# Mutations in a minibinder against a DUF2240 family protein

Target, a DUF2240 family protein: MVGLRLSRRARKFLKKIQRAPGKYELQETASSIQTELDKRNISYDEALTLGNIIQHRADQFVDDDTIVYAISDRDAYRRTLELYLRDALLTRTEQLLLWEERRRLGISEQDHNRLLEQLLAQWKRQGKKVNIDSFEAPSGGEVSA

Starting minibinder, 89 residues: SLDEGLDIAKQIQLTFLRTIEANPNGAEALRKVRQWSIASANATKGQLRSVGEKAQDLFEYLEKNLNVSEEFRRRLRELIARLFRVAAQ

A model of the two together, with the target as the first chain:
């Protein structure tokens, strides 16, 4: 288990997460965490820990269809996708992990496809092919646009 | 360089994933690999040592909780050692 060595500022966010009455308040807290991460007032490890806790709590509000962007950092998702593509191969298991991450972050399939096309264009300009294994999202897994 | 470190991190990730795919009880391990991959993707050059240390911890978790083939064990040891070397450059 990742430790509870959170800074004072990160612990304040943890209290907000624990007291959140619904997904709207969780989303507000996630936005605030992203802002503090951008200012480097909390570390990325702290933001990731808090984001995982936000998502876990958001999943417990089963009567609310609102999608919560836990740590909604499009740059972090982009860097994860870039890491997975570094050897010009995107496996089915990696695509499953990216799909789960999109659900956690509230990234639409359209946004993912747009980003993927941008990254693949870089490879295409180098005359290289990227091998992308076929992948179909698990049933009931489509994220609303 | 950071590029070299990230290339090694991808190889480590793939080896972790293949180890997990060989085991029927790997759901928690998969979640840990996802977290490690996100941290690795966002690392600076100065953070590559921490990425390696976390990879070592995850490797020990896999050895304790899953069946890790001798081939994958040797591969992970080699890759993690290479990552520490790159981090020290």
């Amino acid at each position: 288990m990742v430790g509870l060595r959170l800074s004072r500022r990160a612990r304040k966010f943890l209290k907000k997460i624990q007291r959140a009455p619904g997904k709207y308040e969780l989303q507000e807290t996630a936005s605030s965490i992203q802002t503090e991460l951008d200012k480097r007032n909390i570390s990325y490890d702290e933001a990731l820990t808090l984001g995982n806790i936000i998502q876990h709590r958001a999943d417990q509000f089963v009567d609310d269809d609102t999608i919560v962007y836990a740590i909604s950092d499009r740059d972090a998702y982009r860097r994860t996708l870039e890491l997975y593509l570094r050897d010009a191969l995107l496996t089915r298991t990696e695509q499953l992990l990216l799909w789960e991450e999109r659900r956690r972050l509230g990234i639409s399939e359209q946004d993912h496809n747009r980003l993927l096309e941008q990254l693949l264009a870089q490879w295409k300009r180098q005359g290289k092919k990227v091998n992308i294994d076929s992948f179909e999202a698990p049933s009931g897994g489509e994220v609303s646009a | 360089s950071l590029d070299e470190g990230l290339d090694i991190a991808k190889q480590i990730q793939l080896t972790f994933l293949r180890t997990i795919e060989a085991n029927p009880n790997g759901a928690e391990a998969l979640r840990k690999v996802r977290q490690w991959s996100i941290a690795s993707a966002n690392a600076t050059k100065g953070q590559l040592r921490s990425v390696g240390e976390k990879a070592q911890d995850l490797f020990e978790y896999l050895e304790k909780n899953l069946n890790v083939s001798e081939e994958f064990r040797r591969r992970l040891r080699e890759l993690i050692a290479r990552l520490f070397r790159v981090a020290a450059q």

The site on the target ran from Asp75 to Arg104 and was mostly helical, with a loop carrying Asp87, Leu89 and Thr91. It mixed side chains suited to packing, such as Leu83, Tyr84 and Leu97, with the basic Arg79 and Arg86 and the acidic Asp87, Glu94 and Glu101. All structures and binding outcomes here were computed by a predictive model, and none was measured experimentally.

Each mutant was made from, and compared with, the best design up to that point, called the parent. All mutations were in the binder. The first parent was the starting design, which could not be placed on the target with confidence.

(1) Leu30 to Asp, in helix 2 of the binder, was inferior to the parent by the score. Neither design had a reliable pose, so no contact explained the result. Chemically, the mutation put a short, charged side chain in place of a hydrophobic one.

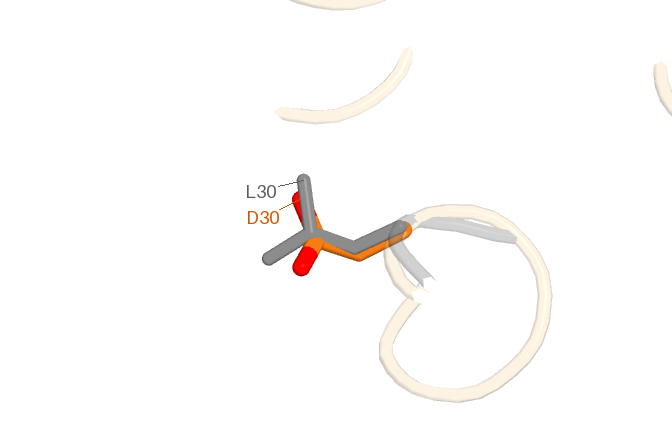
Leu30 to Asp, with the old binder laid onto the new pose, the old side chain in gray and the new one in orange; target residues, blue in the close-ups, are too distant to be drawn here. The close-ups each come from a single predicted structure, whose polar contacts are dashed; the discussion ignores those that don't recur across predictions.

(2) With Asp7 to Glu, in helix 1, predicted affinity fell. The side chain kept its negative charge and grew by one methylene group. The binder's position was uncertain before and after, which left the cause open.

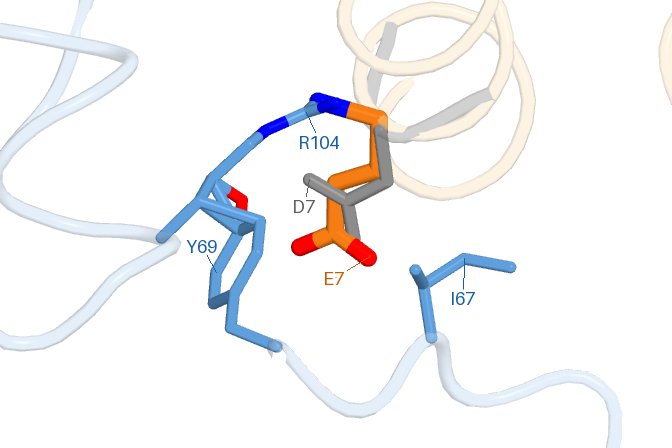
Asp7 to Glu, with the old binder laid onto the new pose and target Ile67, Tyr69 and Arg104 drawn.

(3) Gln35 to Tyr, in helix 2, lowered predicted affinity. A flexible amide gave way to a bulky aromatic ring, but there was no dependable interface against which to interpret the exchange.

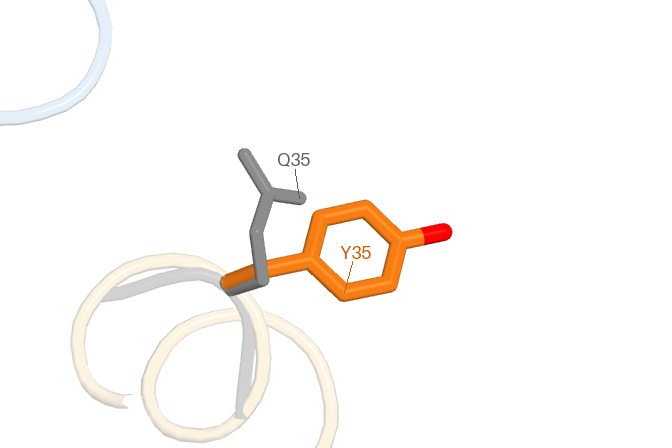
Gln35 to Tyr, with the old binder laid onto the new pose and no target residue near enough to draw.

(4) The mutant carrying Asn42 to Ser, in helix 2, scored as inferior. The position remained polar but became smaller. As with the parent, the way this mutant sat on the target was unresolved.

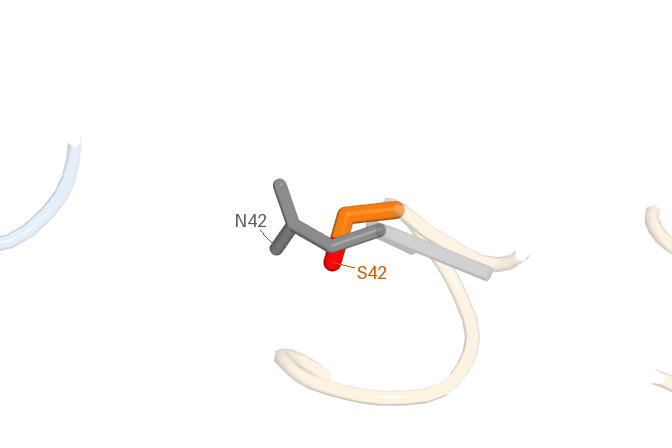
Asn42 to Ser, with the old binder superposed on the new pose and no target residue within drawing range.

(5) Lys10 to Phe in helix 1 was combined with Asn42 to Trp in helix 2, and predicted affinity fell. Both mutations replaced polar side chains with large aromatic ones, yet the added hydrophobic surface produced no trustworthy pose. Their separate effects could not be told apart.

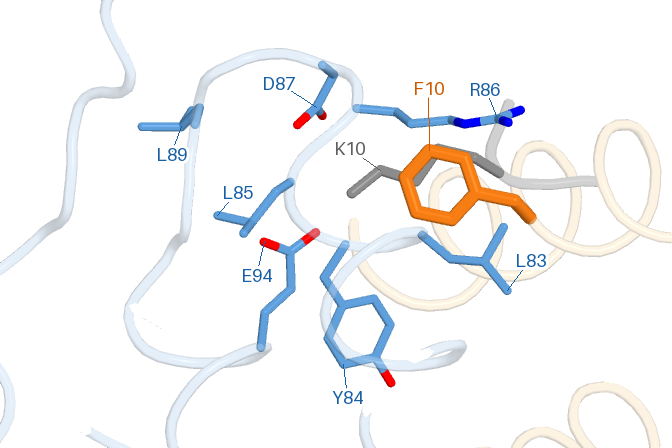
Lys10 to Phe, shown with target residues including Leu83, Tyr84, Arg86, Asp87 and Glu94.

(6) Leu6 to Glu in helix 1, together with Ser40 to Leu in helix 2, gave a mutant that was inferior by the score. One helix lost a hydrophobic side chain while the other gained one. The complex remained ill defined, and neither mutation could be singled out.

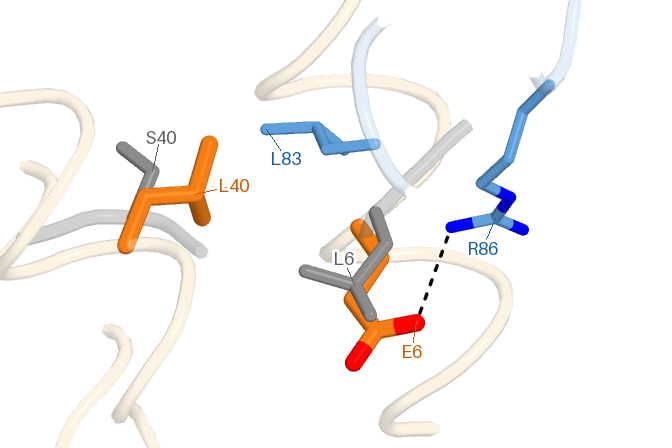
Leu6 to Glu and Ser40 to Leu, shown with target Leu83 and Arg86.

(7) After Asn42 to Arg, in helix 2, predicted affinity fell. A long cationic side chain thus fared worse than asparagine, as the small serine had. With the binder still not reliably placed, no structural reason could be given.

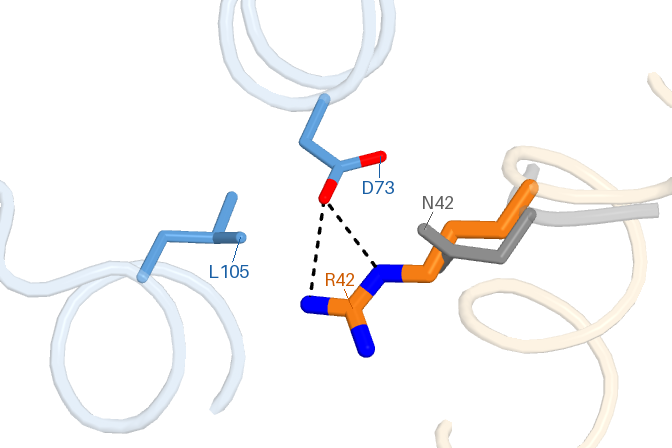
Asn42 to Arg, with the old binder laid onto the new pose beside target Asp73 and Leu105.

(8) The pairing of Asp7 to Arg in helix 1 with Ile38 to Ala in helix 2 was inferior by the score. It reversed a charge and trimmed a branched hydrophobic side chain, and the pose was too uncertain to show which mattered. The starting design remained the parent.

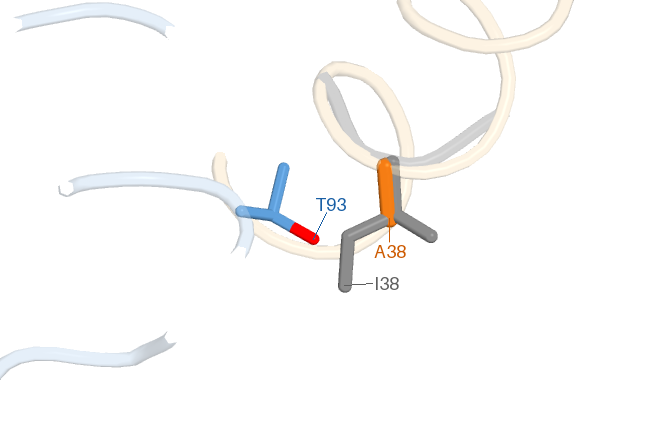
Ile38 to Ala, with the old binder laid onto the new pose and target Thr93 drawn.

(9) With Arg34 to His, in helix 2, predicted affinity rose sharply. Whereas the parent had no settled position, this mutant docked with confidence. Binder His34 formed hydrogen bonds to target Tyr84 and Glu101, and packed against both as well as target Leu97. Arginine might have seemed the natural partner for a glutamate, but the compact imidazole ring probably fitted better among these residues, offering a flat packing face and hydrogen-bonding nitrogens close to the helix. The mutant became the parent, and His34 was carried forward.

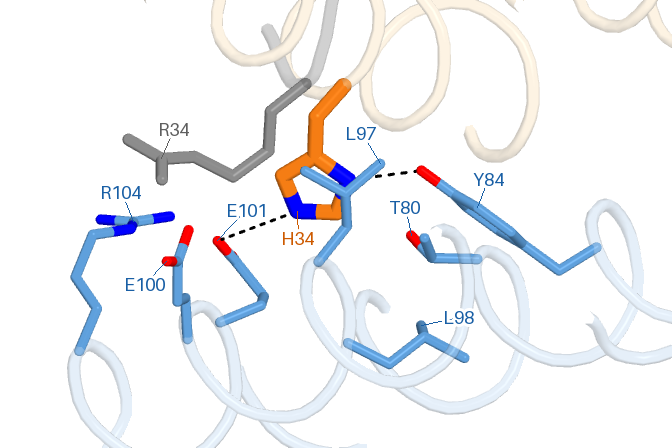
Arg34 to His, shown with target residues including Thr80, Tyr84, Leu97, Glu101 and Arg104.

(10) Leu30 to Ser and Asn42 to Arg, both in helix 2, made the design far inferior to the new parent by the score. Binder Leu30 had rested against target Thr93, whereas serine made no persistent contact. Binder Asn42 had packed against target Ala76 and Arg79, and arginine retained only Ala76. Serine may have been too small to reach the target, and the new positive charge may have been unwelcome near Arg79. Asn42 to Arg had been unfavorable alone in the starting design, but its share of this loss was not isolated.

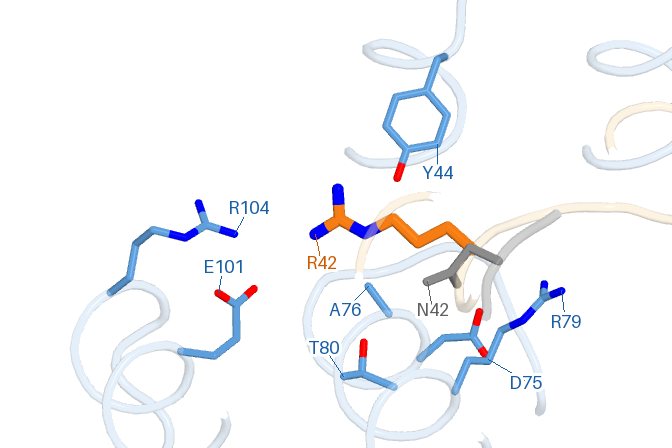
Asn42 to Arg, shown with target residues including Asp75, Ala76, Arg79 and Thr80.

(11) Asp7 to His, in helix 1, caused a large fall in predicted affinity. The aspartate had formed a salt bridge with target Arg86, while histidine only grazed Arg86 and Asp87. The change extended along the helix: binder Lys10 lost its packing and salt bridge with target Asp87, and binder Leu14 lost contact with the same residue. New packing between binder Leu17 and target Glu94 did not compensate. The charge pair at position 7 may therefore have helped hold helix 1 against the target loop.

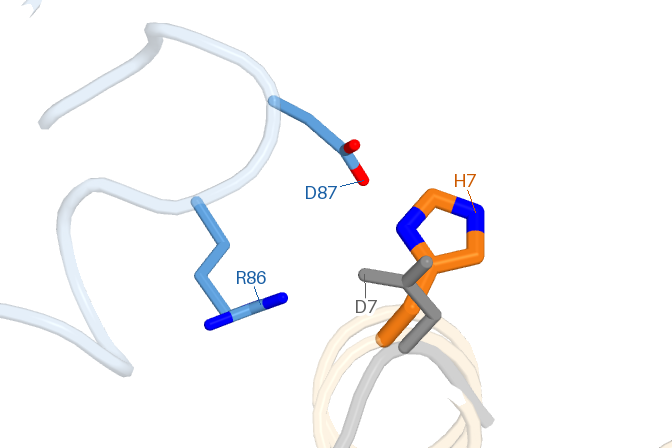
Asp7 to His, shown with target Arg86 and Asp87.

(12) Leu6 to Thr, in helix 1, was inferior by the score. Both side chains packed against target Arg86. Elsewhere, binder Lys10 gained a hydrogen bond to the backbone of target Leu83 but stopped packing against Tyr84, and binder Ile38 lost contact with target Glu101. These shifts offered no clear explanation. Threonine is shorter than leucine and less favorable in a helix, and may have altered how helix 1 was seated.

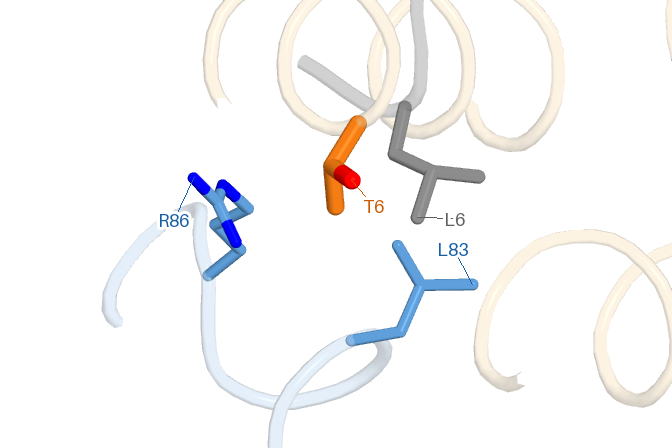
Leu6 to Thr, shown with target Leu83 and Arg86.

(13) When Asp7 to Tyr was introduced in helix 1, predicted affinity fell steeply. The salt bridge to target Arg86 gave way to a glancing contact, and a backbone hydrogen bond between binder Asp3 and that arginine also disappeared. Together with the histidine mutant, this suggested that a ring could not stand in for the carboxylate. Charge might not be the whole requirement, since glutamate had also been inferior, although in a design without a defined pose.

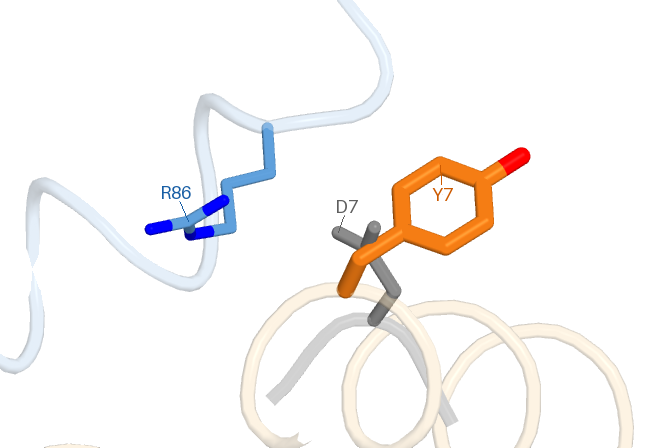
Asp7 to Tyr, shown with target Arg86.

(14) Leu14 to Tyr in helix 1, combined with Ser37 to Asp in helix 2, scored as far inferior. In the parent, Leu14 lay against target Asp87 and Ser37 against target Tyr84; the mutant could no longer be placed reliably at all. A carboxylate pressed against the Tyr84 ring could have been costly to bury, or the larger residue at position 14 could have crowded the loop. Either mutation, or both, may have been responsible.

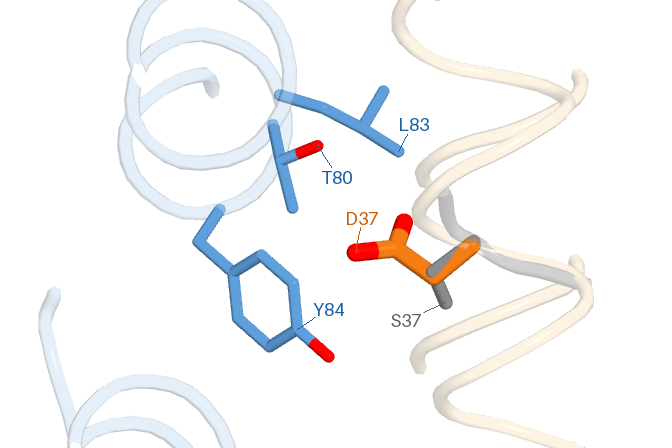
Ser37 to Asp, with the mutant laid onto the parent's pose beside target Thr80, Leu83 and Tyr84.

(15) Lys10 to Arg, in helix 1, lowered predicted affinity by a wide margin. The lysine had packed against target Leu83, Tyr84, Arg86 and Asp87, donated a hydrogen bond to the Tyr84 backbone, and formed salt bridges with Asp87 and Glu94. Arginine preserved the polar interactions but lost the packing against Arg86 and Asp87. The position thus appeared to depend on shape as well as charge, with the broad guanidinium group perhaps fitting less snugly than the slender lysine.

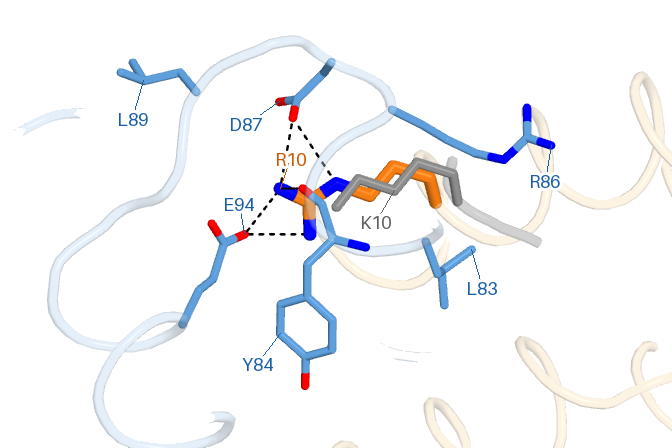
Lys10 to Arg, shown with target Leu83, Tyr84, Arg86, Asp87, Leu89 and Glu94.

(16) Leu14 to Arg in helix 1, together with Ser40 to Ala in helix 2, was superior by the score. Leucine had simply packed against target Asp87. Arginine formed salt bridges with target Asp87 and Glu94, hydrogen-bonded to the backbone of Leu89 and packed against that residue. Binder position 40 only brushed target Leu83, whether as serine or alanine. Binder Leu17 also gained packing against target Glu94, while binder Ile38 lost its contact with target Glu101. Matching the acidic patch with a cation was a plausible source of the gain, but alanine may have stabilized its helix, and neither mutation was tested alone. Both were carried forward in the new parent.

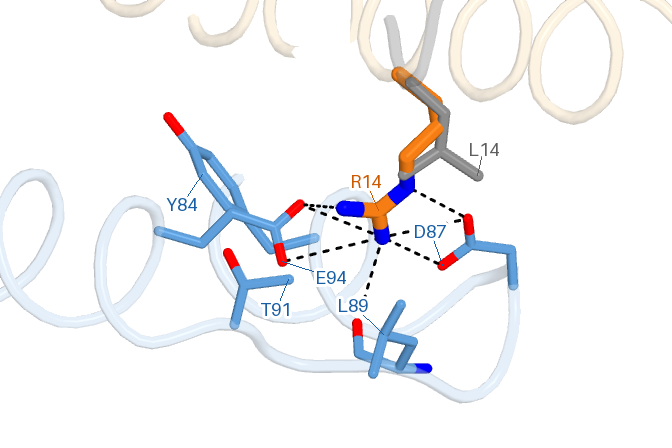
Leu14 to Arg, shown with target Tyr84, Asp87, Leu89, Thr91 and Glu94.

(17) With His34 to Ile, in helix 2, predicted affinity fell greatly. Isoleucine still packed against target Leu97 and Glu101, but the hydrogen bonds to Tyr84 and Glu101 were gone, as was the packing against Tyr84. Binder Lys10 also lost its salt bridge to target Asp87, and binder Arg14 and Leu30 ceased to pack against target Leu89 and Thr93, respectively. Since histidine outperformed both arginine and isoleucine, this position seemed to require ring shape and hydrogen bonding together.

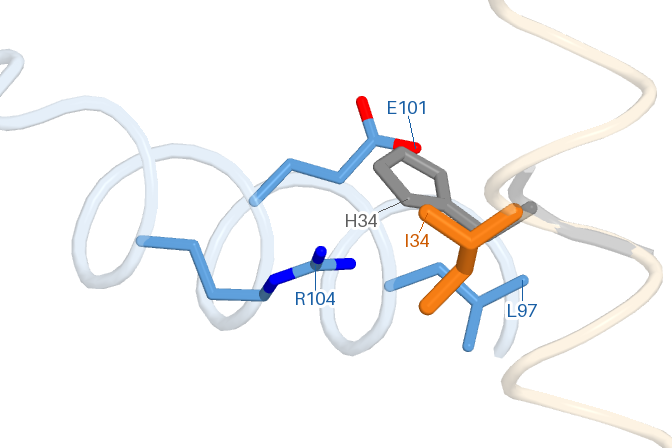
His34 to Ile, with the old binder laid onto the new pose beside target Leu97, Glu101 and Arg104.

The best design overall was mutant 16, which carried Leu14 to Arg, Arg34 to His and Ser40 to Ala. It was far superior to the starting design by the score, and its interface was predicted with confidence.

Final minibinder: SLDEGLDIAKQIQRTFLRTIEANPNGAEALRKVHQWSIAAANATKGQLRSVGEKAQDLFEYLEKNLNVSEEFRRRLRELIARLFRVAAQ

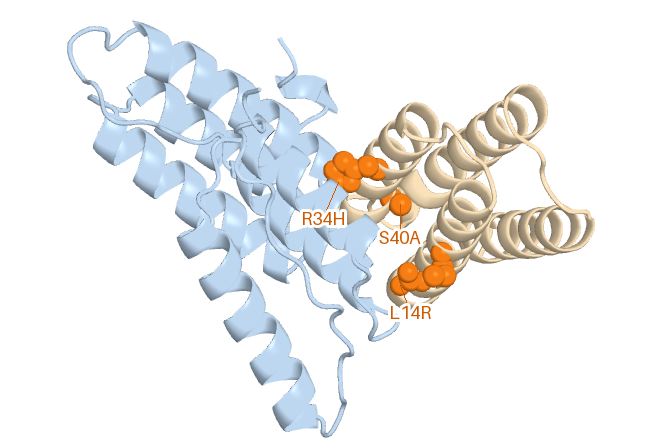
The whole final complex, with the target in pale blue, the binder in pale orange and the side chains that differ from the start as orange spheres.

Taken together, the predictions favored a binder that met this target with two helices. On helix 2, the clearest preference was for histidine at position 34, which hydrogen-bonded to target Tyr84 and Glu101 while lying against Leu97. Around it, binder Leu30 met target Thr93, the small Ser37 lay against target Tyr84, Ala41 fitted against target Arg79, Thr80 and Leu83, and Asn42 touched target Ala76 and Arg79. Evidence for these supporting positions was weaker: Ala41 was never varied, and the others were changed only in pairs or without a reliable pose.

On helix 1, the predictions favored complementary charges of the appropriate shape. Binder Asp3 and Asp7 paired with target Arg86, with binder Leu6 packed alongside. Lysine at position 10 and arginine at position 14, the latter tested only together with Ala40, engaged target Asp87 and Glu94 and the nearby backbone. Binder Gln13 and Leu17 added packing against target Tyr84 and Glu94, respectively. The changes to avoid, by these predictions, were arginine or isoleucine at binder position 34, a ring in place of Asp7, threonine in place of Leu6, and even the conservative exchange of Lys10 for arginine. Ser30 with Arg42, and Tyr14 with Asp37, were strongly disfavored as pairs.